# Substitutions in a minibinder against a DUF1292 domain-containing protein

The target is a DUF1292 domain-containing protein from a Mollicutes bacterium.

Target sequence: MERITKGELITLEDDARYVVVEVVEKDNKRYLYLVDETQKEVVIAEEIIENDEIIIETLDDINKIMEISKLVCERLRD

Starting binder: MVFPFKPKRLKRIKSKEELSEEALKKIKDILEGNMFELAMKLFEQIGKKNPELAPEIEVYKEKIKFYESKGNKERARELFEEFLSQ

Predicted complex (target, then binder):
């Protein structure tokens, strides 16, 4: 199964489209830093594999959002 | 729930679309460390969901804007990372 990669344009089942700005891993989980195609909103989400399907679960916890955003910042520097 | 962002589980559907060279060029600026626009958007989203953080967010936004206007992108980035580490 192909995992989502940086630079990819993805479409979710609600027809929303996002550009994958960065992918980071923490505690054996994969997180995606997404920008919607109009570049107005930032979405941080976990990539979850269930029944051979990729599920995007958005983060709602401020502490986790800030933690993942810091990893993305470090990644974009290098 | 007050904001348009939904804590949702959404299945990725298959797409044949790939980033055009034009879209890649736009994203390249972000990938090369131009975090300013993303930081401003993230601050707005966090402040809406967490009104108690709004005063602190405004202090960081103003400091980051100041250093960005001076061309000191390294210091602006450090301030953003400092906020995120709290």
């Amino acid at each position: 199964m192909e995992r989502i990669t940086k630079g990819e344009l993805i479409t979710l089942e609600d027809d929303a489209r996002y550009v994958v700005v960065e992918v980071v891993e923490k505690d054996n989980k994969r997180y995606l830093y997404l920008v919607d195609e109009t570049q107005k909103e930032v979405v941080i989400a976990e990539e979850i594999i269930e029944n051979d399907e990729i599920i995007i679960e958005t983060l709602d916890d401020i502490n986790k959002i800030m933690e993942i955003s810091k990893l993305v910042c470090e990644r974009l520097r290098d | 729930m007050v904001f348009p962002f939904k804590p949702k589980r959404l299945k990725r559907i298959k797409s044949k679309e790939e980033l055009s060279e034009e879209a890649l060029k736009k994203i390249k600026d972000i990938l090369e460390g131009n975090m300013f626009e993303l930081a401003m958007k993230l601050f707005e989203q966090i402040g809406k969901k967490n009104p108690e953080l709004a005063p602190e967010i405004e202090v960081y936004k103003e400091k980051i804007k100041f250093y960005e206007s001076k061309g000191n992108k390294e210091r602006a980035r450090e301030l953003f990372e400092e906020f995120l580490s709290q």

All structures and binding outcomes here were computed, and none was tested experimentally.

## Proline at 9, glutamate at 45

The first candidate put proline in place of the binder's Arg9 and glutamate in place of Gln45. Predicted affinity decreased relative to the starting design, which remained the reference, the best design so far. Arg9, in the binder's strand, had formed salt bridges with target Glu50 and Glu57, while Gln45, in helix 2, hydrogen-bonded to the backbone of target Val42. The candidate could not be placed reliably, perhaps because proline suits strands poorly and both substitutions made the binder more negative near acidic residues.

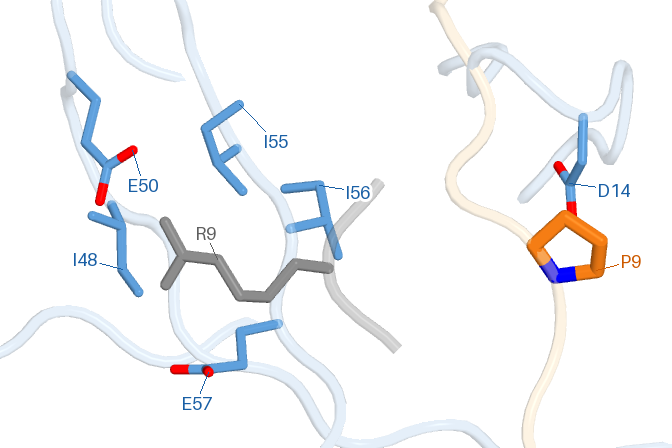
Proline in place of Arg9, laid onto the earlier pose near Glu50 and Glu57, with the old side chain gray, the new one orange and target residues blue. Only one of the repeated predictions is pictured each time, with dashes for its possible hydrogen bonds; the discussion ignores those that don't recur across predictions.

## Asparagine at 11, lysine at 15

With asparagine in place of Lys11 and lysine in place of Ser15, the binder was predicted to bind worse. Both lie in the loop after the strand. Lys11 had hydrogen-bonded to target Glu13 and formed a salt bridge with Glu53, which neutral asparagine cannot do; Ser15 had no steady partner. No dependable pose emerged.

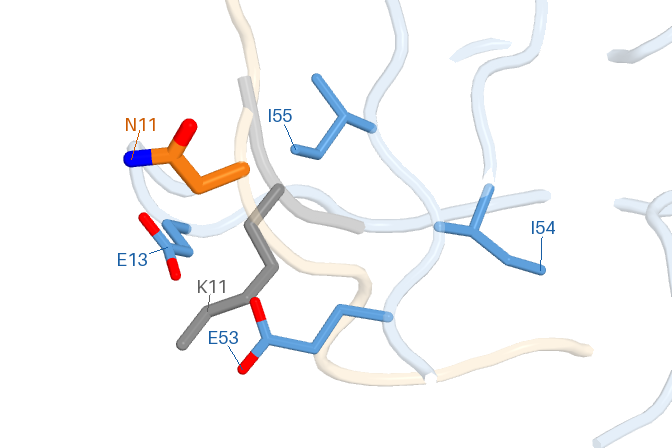
Asparagine in place of Lys11, with target Glu13, Glu53 and Ile55.

## Tyrosine at 5, asparagine at 15

Tyrosine in place of Phe5 and asparagine in place of Ser15 left predicted affinity essentially unchanged, so neither was kept. The original loop residues had no consistent target contact, and their replacements only grazed target Asp60 and Thr11, respectively.

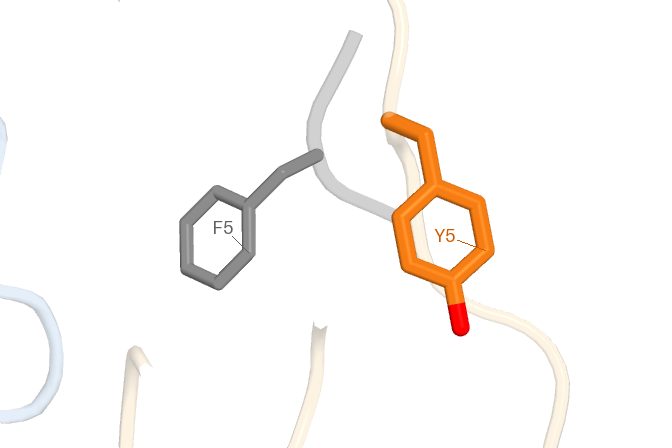
Tyrosine in place of Phe5, with the old binder laid onto the new pose and no target residue close enough to draw.

## Histidine at 12, isoleucine at 19

A candidate with histidine in place of Arg12 and isoleucine in place of Leu19 came out behind in the prediction. From its loop, Arg12 had lain against target Ile4, Leu12 and Ile54 and formed a salt bridge with Glu8. Leu19, also in a loop, had touched target Leu9. The new pose was uncertain; shorter, mostly neutral histidine may be a poor stand-in for arginine.

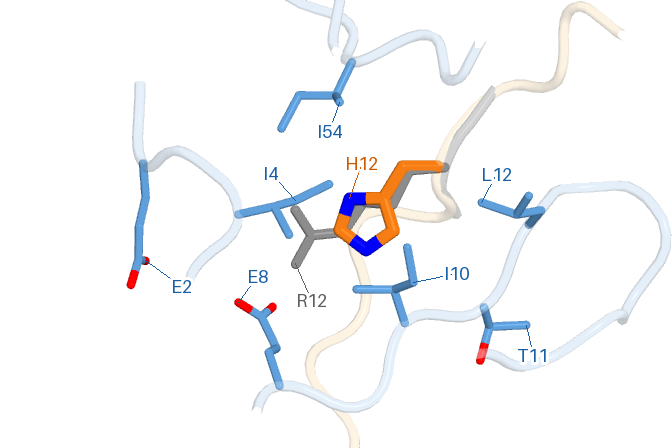
Histidine in place of Arg12, with target Ile4, Glu8, Leu12 and Ile54.

## Leucine at 11, phenylalanine at 84

Introducing leucine in place of Lys11 and phenylalanine in place of Leu84 was expected to reduce affinity. Leucine removed the charge that had paired with target Glu53. Leu84, in helix 4, had rested on the target's helical Met66, Ser69 and Lys70. Without a trustworthy pose, the phenylalanine's fit could not be judged.

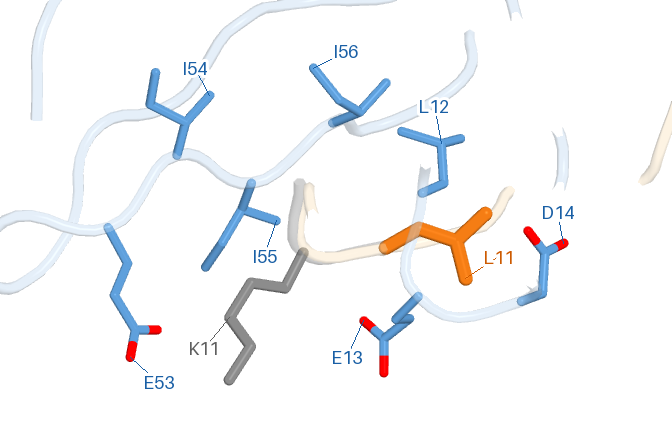
Leucine in place of Lys11, with target Glu13, Glu53 and Ile55.

## Glycine at 15, methionine at 19

The prediction stayed level with glycine in place of Ser15 and methionine in place of Leu19, and the reference stood. Position 15 still had no steady partner, while flexible, hydrophobic methionine preserved leucine's contact with target Leu9.

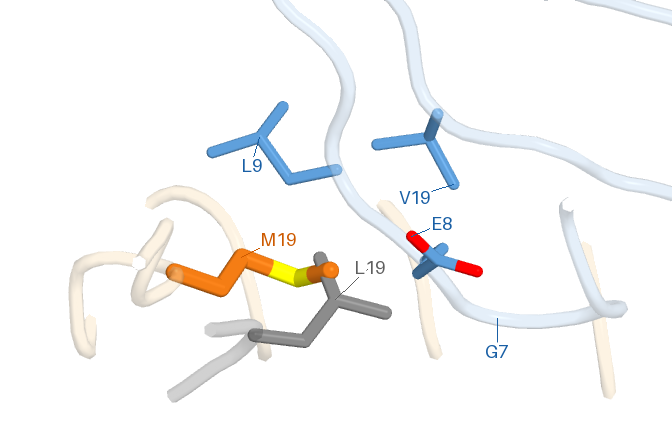
Methionine in place of Leu19, with target Leu9 and Val19.

## Isoleucine at 31, phenylalanine at 49

Isoleucine in place of Leu31 and phenylalanine in place of Lys49 made little difference to predicted affinity and were dropped. In helix 1, Leu31 had packed against target Lys6 and Val21, which isoleucine only brushed. In helix 2, Phe49 traded lysine's salt bridge to target Asp60 for packing against Asp60 and Ile62. Gains and losses may have balanced.

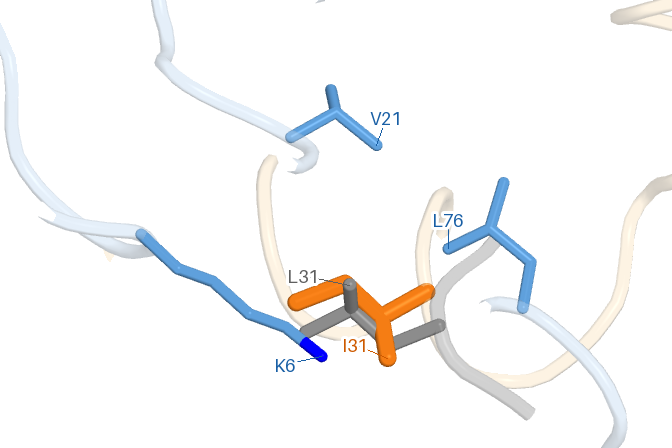
Isoleucine in place of Leu31, with target Lys6, Val21 and Leu76.

## Phenylalanine at 12, valine at 84

Predicted affinity fell with phenylalanine in place of Arg12 and valine in place of Leu84. Phenylalanine cannot form arginine's salt bridge with target Glu8, and valine has less reach toward target Met66 and Lys70. Either could have mattered, since the binder's position was left unresolved.

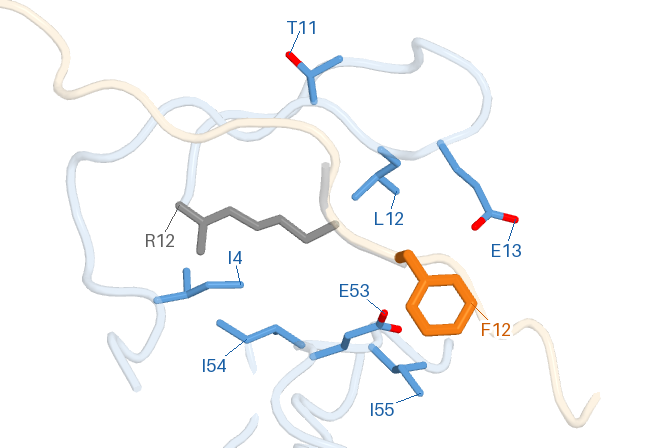
Phenylalanine in place of Arg12, with target Ile4, Leu12 and Ile54.

## Tyrosine at 42 and 85

The candidate carrying tyrosine in place of both Leu42 and Ser85 was predicted to bind worse. Leu42, in helix 2, had lightly touched target Tyr33, Val42, Ile65 and Ser69, and Ser85, in helix 4, had hydrogen-bonded to target Lys70. No convincing complex was found, possibly because the larger rings crowded the interface.

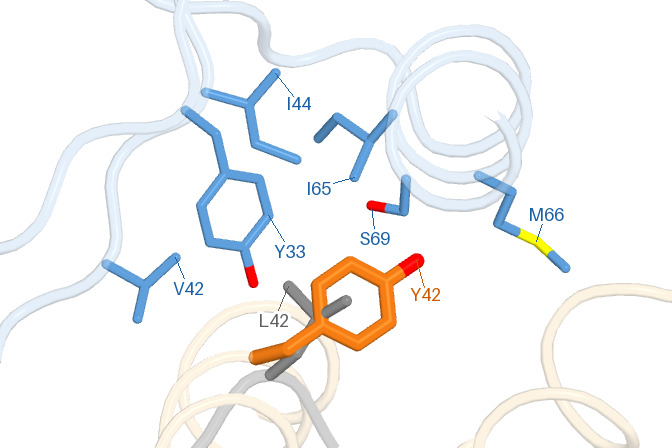
Tyrosine in place of Leu42, with target Tyr33, Val42, Ile65 and Ser69.

## Tyrosine at 12, asparagine at 77

Tyrosine in place of Arg12, together with asparagine in place of Arg77, lowered predicted affinity. The binder's Arg77, in helix 4, had hydrogen-bonded to the backbone of target Cys73 but sat near the target's own Arg77. Asparagine removed that like-charge pairing, yet the pose was unreliable. Again, losing the salt bridge from position 12 to target Glu8 may have contributed.

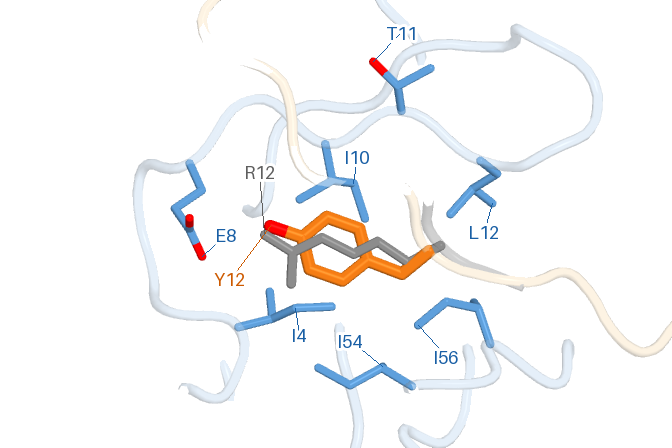
Tyrosine in place of Arg12, with target Ile4, Glu8 and Ile54.

## Phenylalanine at 19, aspartate at 45

With phenylalanine in place of Leu19 and aspartate in place of Gln45, the candidate trailed the reference in the prediction. It had no settled pose to show whether the ring could keep leucine's contact with target Leu9. Aspartate, like glutamate earlier, lacks the amide with which glutamine probably donated its hydrogen bond to the backbone of target Val42.

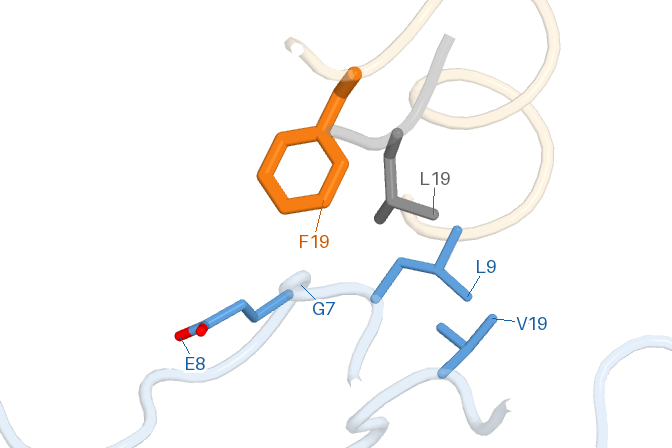
Phenylalanine in place of Leu19, laid onto the earlier pose near target Leu9 and Val19.

## Tyrosine at 42, valine at 50

Tyrosine in place of Leu42, now paired with valine in place of Asn50, was expected to reduce affinity. Asn50, in the loop after helix 2, had rested against target Ile62. The modelled placement was again doubtful. Both Tyr42 candidates had lost ground, suggesting limited room near target Tyr33 and Val42, though neither isolated that substitution.

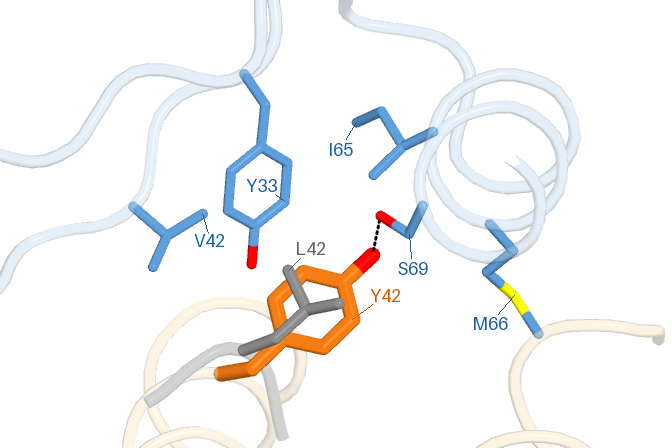
Tyrosine in place of Leu42, with target Tyr33, Val42 and Met66.

## Tryptophan at 17, phenylalanine at 53

Predicted binding weakened with tryptophan in place of Glu17 and phenylalanine in place of Leu53. Tryptophan removed a salt bridge from the binder's loop to target Arg17, and phenylalanine added bulk in helix 3, where leucine had only skimmed target Ile62. No reliable pose was available to reveal the cause.

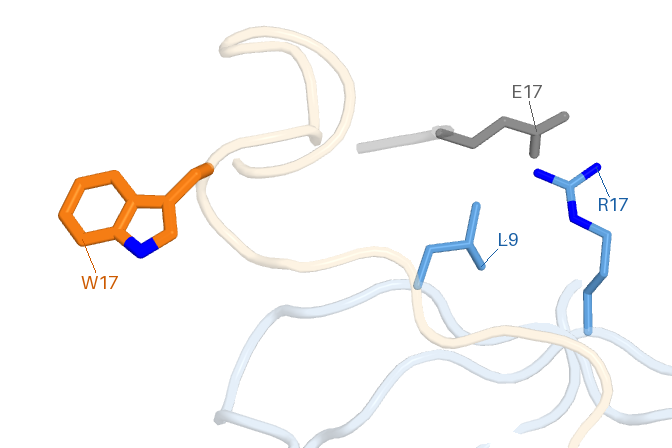
Tryptophan in place of Glu17, laid onto the earlier pose near target Leu9 and Arg17.

## Asparagine at 17, phenylalanine at 46

Asparagine in place of Glu17 and phenylalanine in place of Ile46 gave a candidate predicted to bind worse. The charge facing target Arg17 was again removed, while a ring replaced the helix 2 side chain that had packed against target Ile62. The pose was too uncertain to separate these effects.

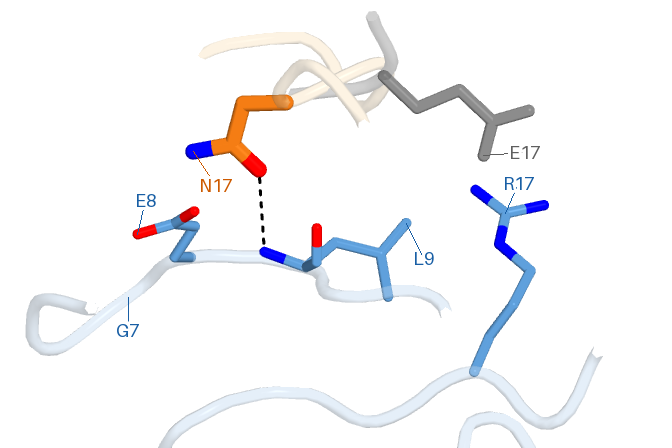
Asparagine in place of Glu17, with target Leu9 and Arg17.

## Phenylalanine at 77 and 84

With phenylalanine in place of both Arg77 and Leu84, predicted affinity increased greatly, and this candidate became the reference. Phe77 gave up the hydrogen bond to target Cys73 but packed against target Arg77 without like-charge repulsion. Phe84 kept leucine's contacts with target Met66, Ser69 and Lys70 and also reached Cys73. Broader nonpolar coverage of this helix plausibly helped, although neither ring can be credited alone.

Elsewhere, the binder's Ile30 gained contacts with target Val19 and Val35. Glu17 lost its salt bridge to target Arg17, so that pairing appeared dispensable.

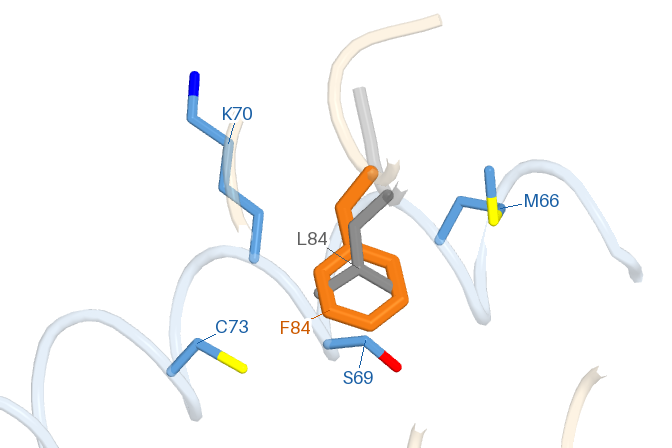
Phenylalanine in place of Leu84, with target Met66, Ser69, Lys70 and Cys73.

## Phenylalanine at 11, aspartate at 50

On the new reference, phenylalanine in place of Lys11 and aspartate in place of Asn50 came out far behind in the prediction. Phe11 touched target Leu12 but lost lysine's hydrogen bonds to Glu13 and salt bridge to Glu53. The binder's Lys8 also lost its backbone pairing with target Thr58. Asp50 still contacted target Ile62, so the damage more likely arose around the strand.

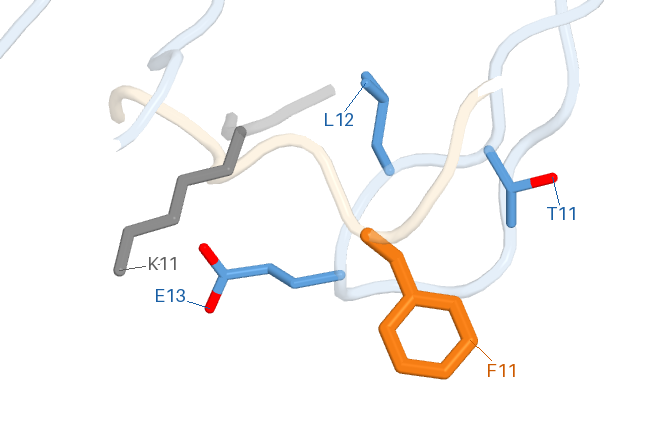
Phenylalanine in place of Lys11, with the old binder laid onto the new pose near target Thr11, Leu12 and Glu13.

## Asparagine at 7, tryptophan at 78

Asparagine in place of Pro7 and tryptophan in place of Glu78 were expected to enhance affinity, and both were carried into a new reference. In the strand, Asn7 lay against target Glu57, whereas proline had touched Asp60. In helix 4, Trp78 packed against target Arg77, which glutamate had scarcely reached.

The strand also slid along the target: the binder's Lys6 replaced Lys8 opposite Thr58, and Arg9 took over Lys11's bonds to Glu13 and Glu53. The binder's Val2 now met target Ile65, and Phe3 met Val42 and Val43. Removing proline's backbone constraint may have allowed this shift, but the tryptophan could also have contributed to the gain.

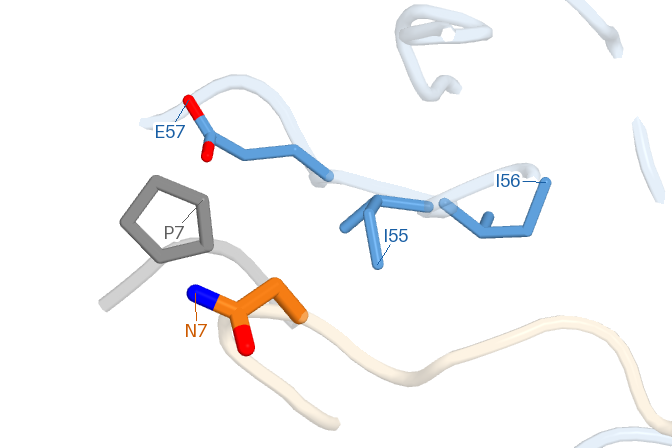
Asparagine in place of Pro7, with the old binder laid onto the new pose near target Ile55, Ile56 and Glu57.

## Glycine at 7, serine at 27

Predicted affinity decreased with glycine in place of Asn7 and serine in place of Ile27. Glycine made only glancing contact around target Glu57. Ser27, in helix 1, kept isoleucine's contact with target Val19 but lost Leu9, and the binder's Val2 and Phe3 shed contacts too. A looser strand and reduced hydrophobic coverage were both plausible causes.

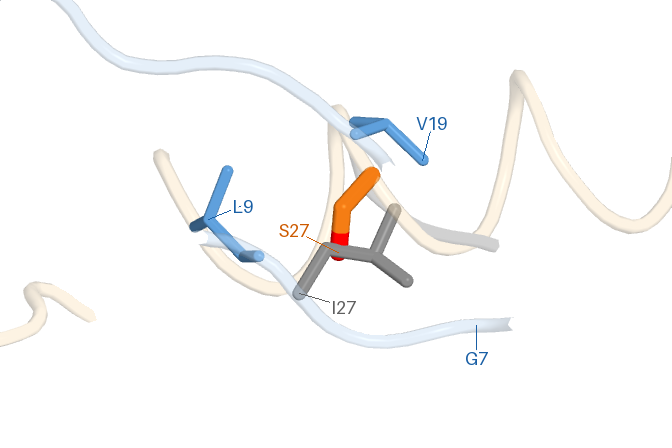
Serine in place of Ile27, with target Gly7, Leu9 and Val19.

## Lysine at 15, arginine at 16

A candidate with lysine in place of Ser15 and arginine in place of Lys16 was predicted to bind much worse. These previously unengaged loop positions found partners: Lys15 paired with the backbone of target Thr11, and Arg16 formed a salt bridge with Glu8 and hydrogen bonds to the backbone of Glu2 and Arg3. However, the pose shifted, and the binder lost the packing of Val2 on target Ile65 and Phe3 on Val42 and Val43. The new polar contacts apparently could not compensate.

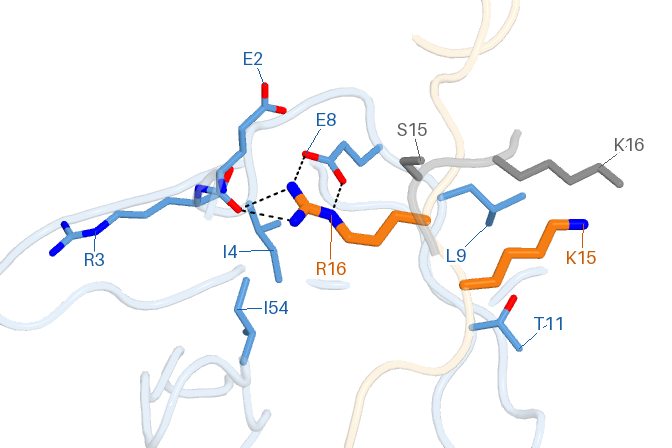
Arginine in place of Lys16 and lysine in place of Ser15, with the old binder laid onto the new pose near target Glu2, Arg3, Glu8 and Thr11.

## The final design and what the predictions favor

The best design carried asparagine in place of Pro7, tryptophan in place of Glu78, and phenylalanine in place of Arg77 and Leu84. It had a confidently modelled interface and was predicted to bind far better than the starting design.

Final binder: MVFPFKNKRLKRIKSKEELSEEALKKIKDILEGNMFELAMKLFEQIGKKNPELAPEIEVYKEKIKFYESKGNKERAFWLFEEFFSQ

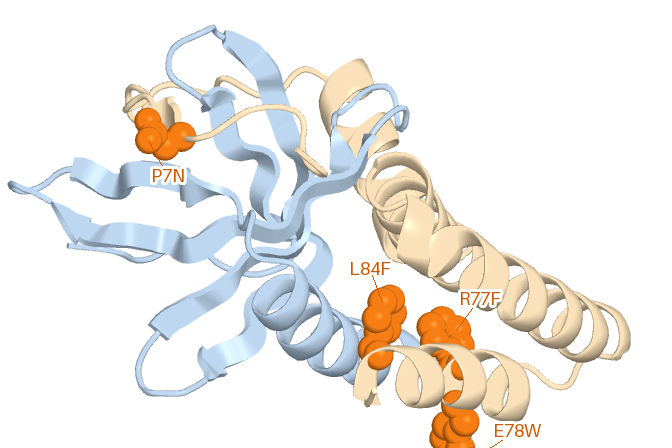
The final complex, with the target pale blue, the binder pale orange and the side chains that differ from the start as orange spheres.

The predictions favored aromatic side chains at binder positions 77, 78 and 84, covering the target helix from Met66 to Arg77. They also favored a strand region paired with the backbone of target Glu13, Ile54, Ile56 and Thr58, with basic residues at 8, 9 and 11 facing Asp14, Glu53 and Asp15. Hydrophobic residues completed the modelled interface: the binder's Val2 and Phe3 near target Ile65 and Val43, Ile27 and Ile30 on Val19, and Leu42 against Tyr33.

Since substitutions came in pairs, the warnings are tentative. The predictions argued against removing the basic residues at 11 and 12, or introducing proline at 9, lysine at 15, tyrosine at 42 or an acid at 45. Above all, they disfavored new contacts gained at the expense of strand pairing or existing hydrophobic packing.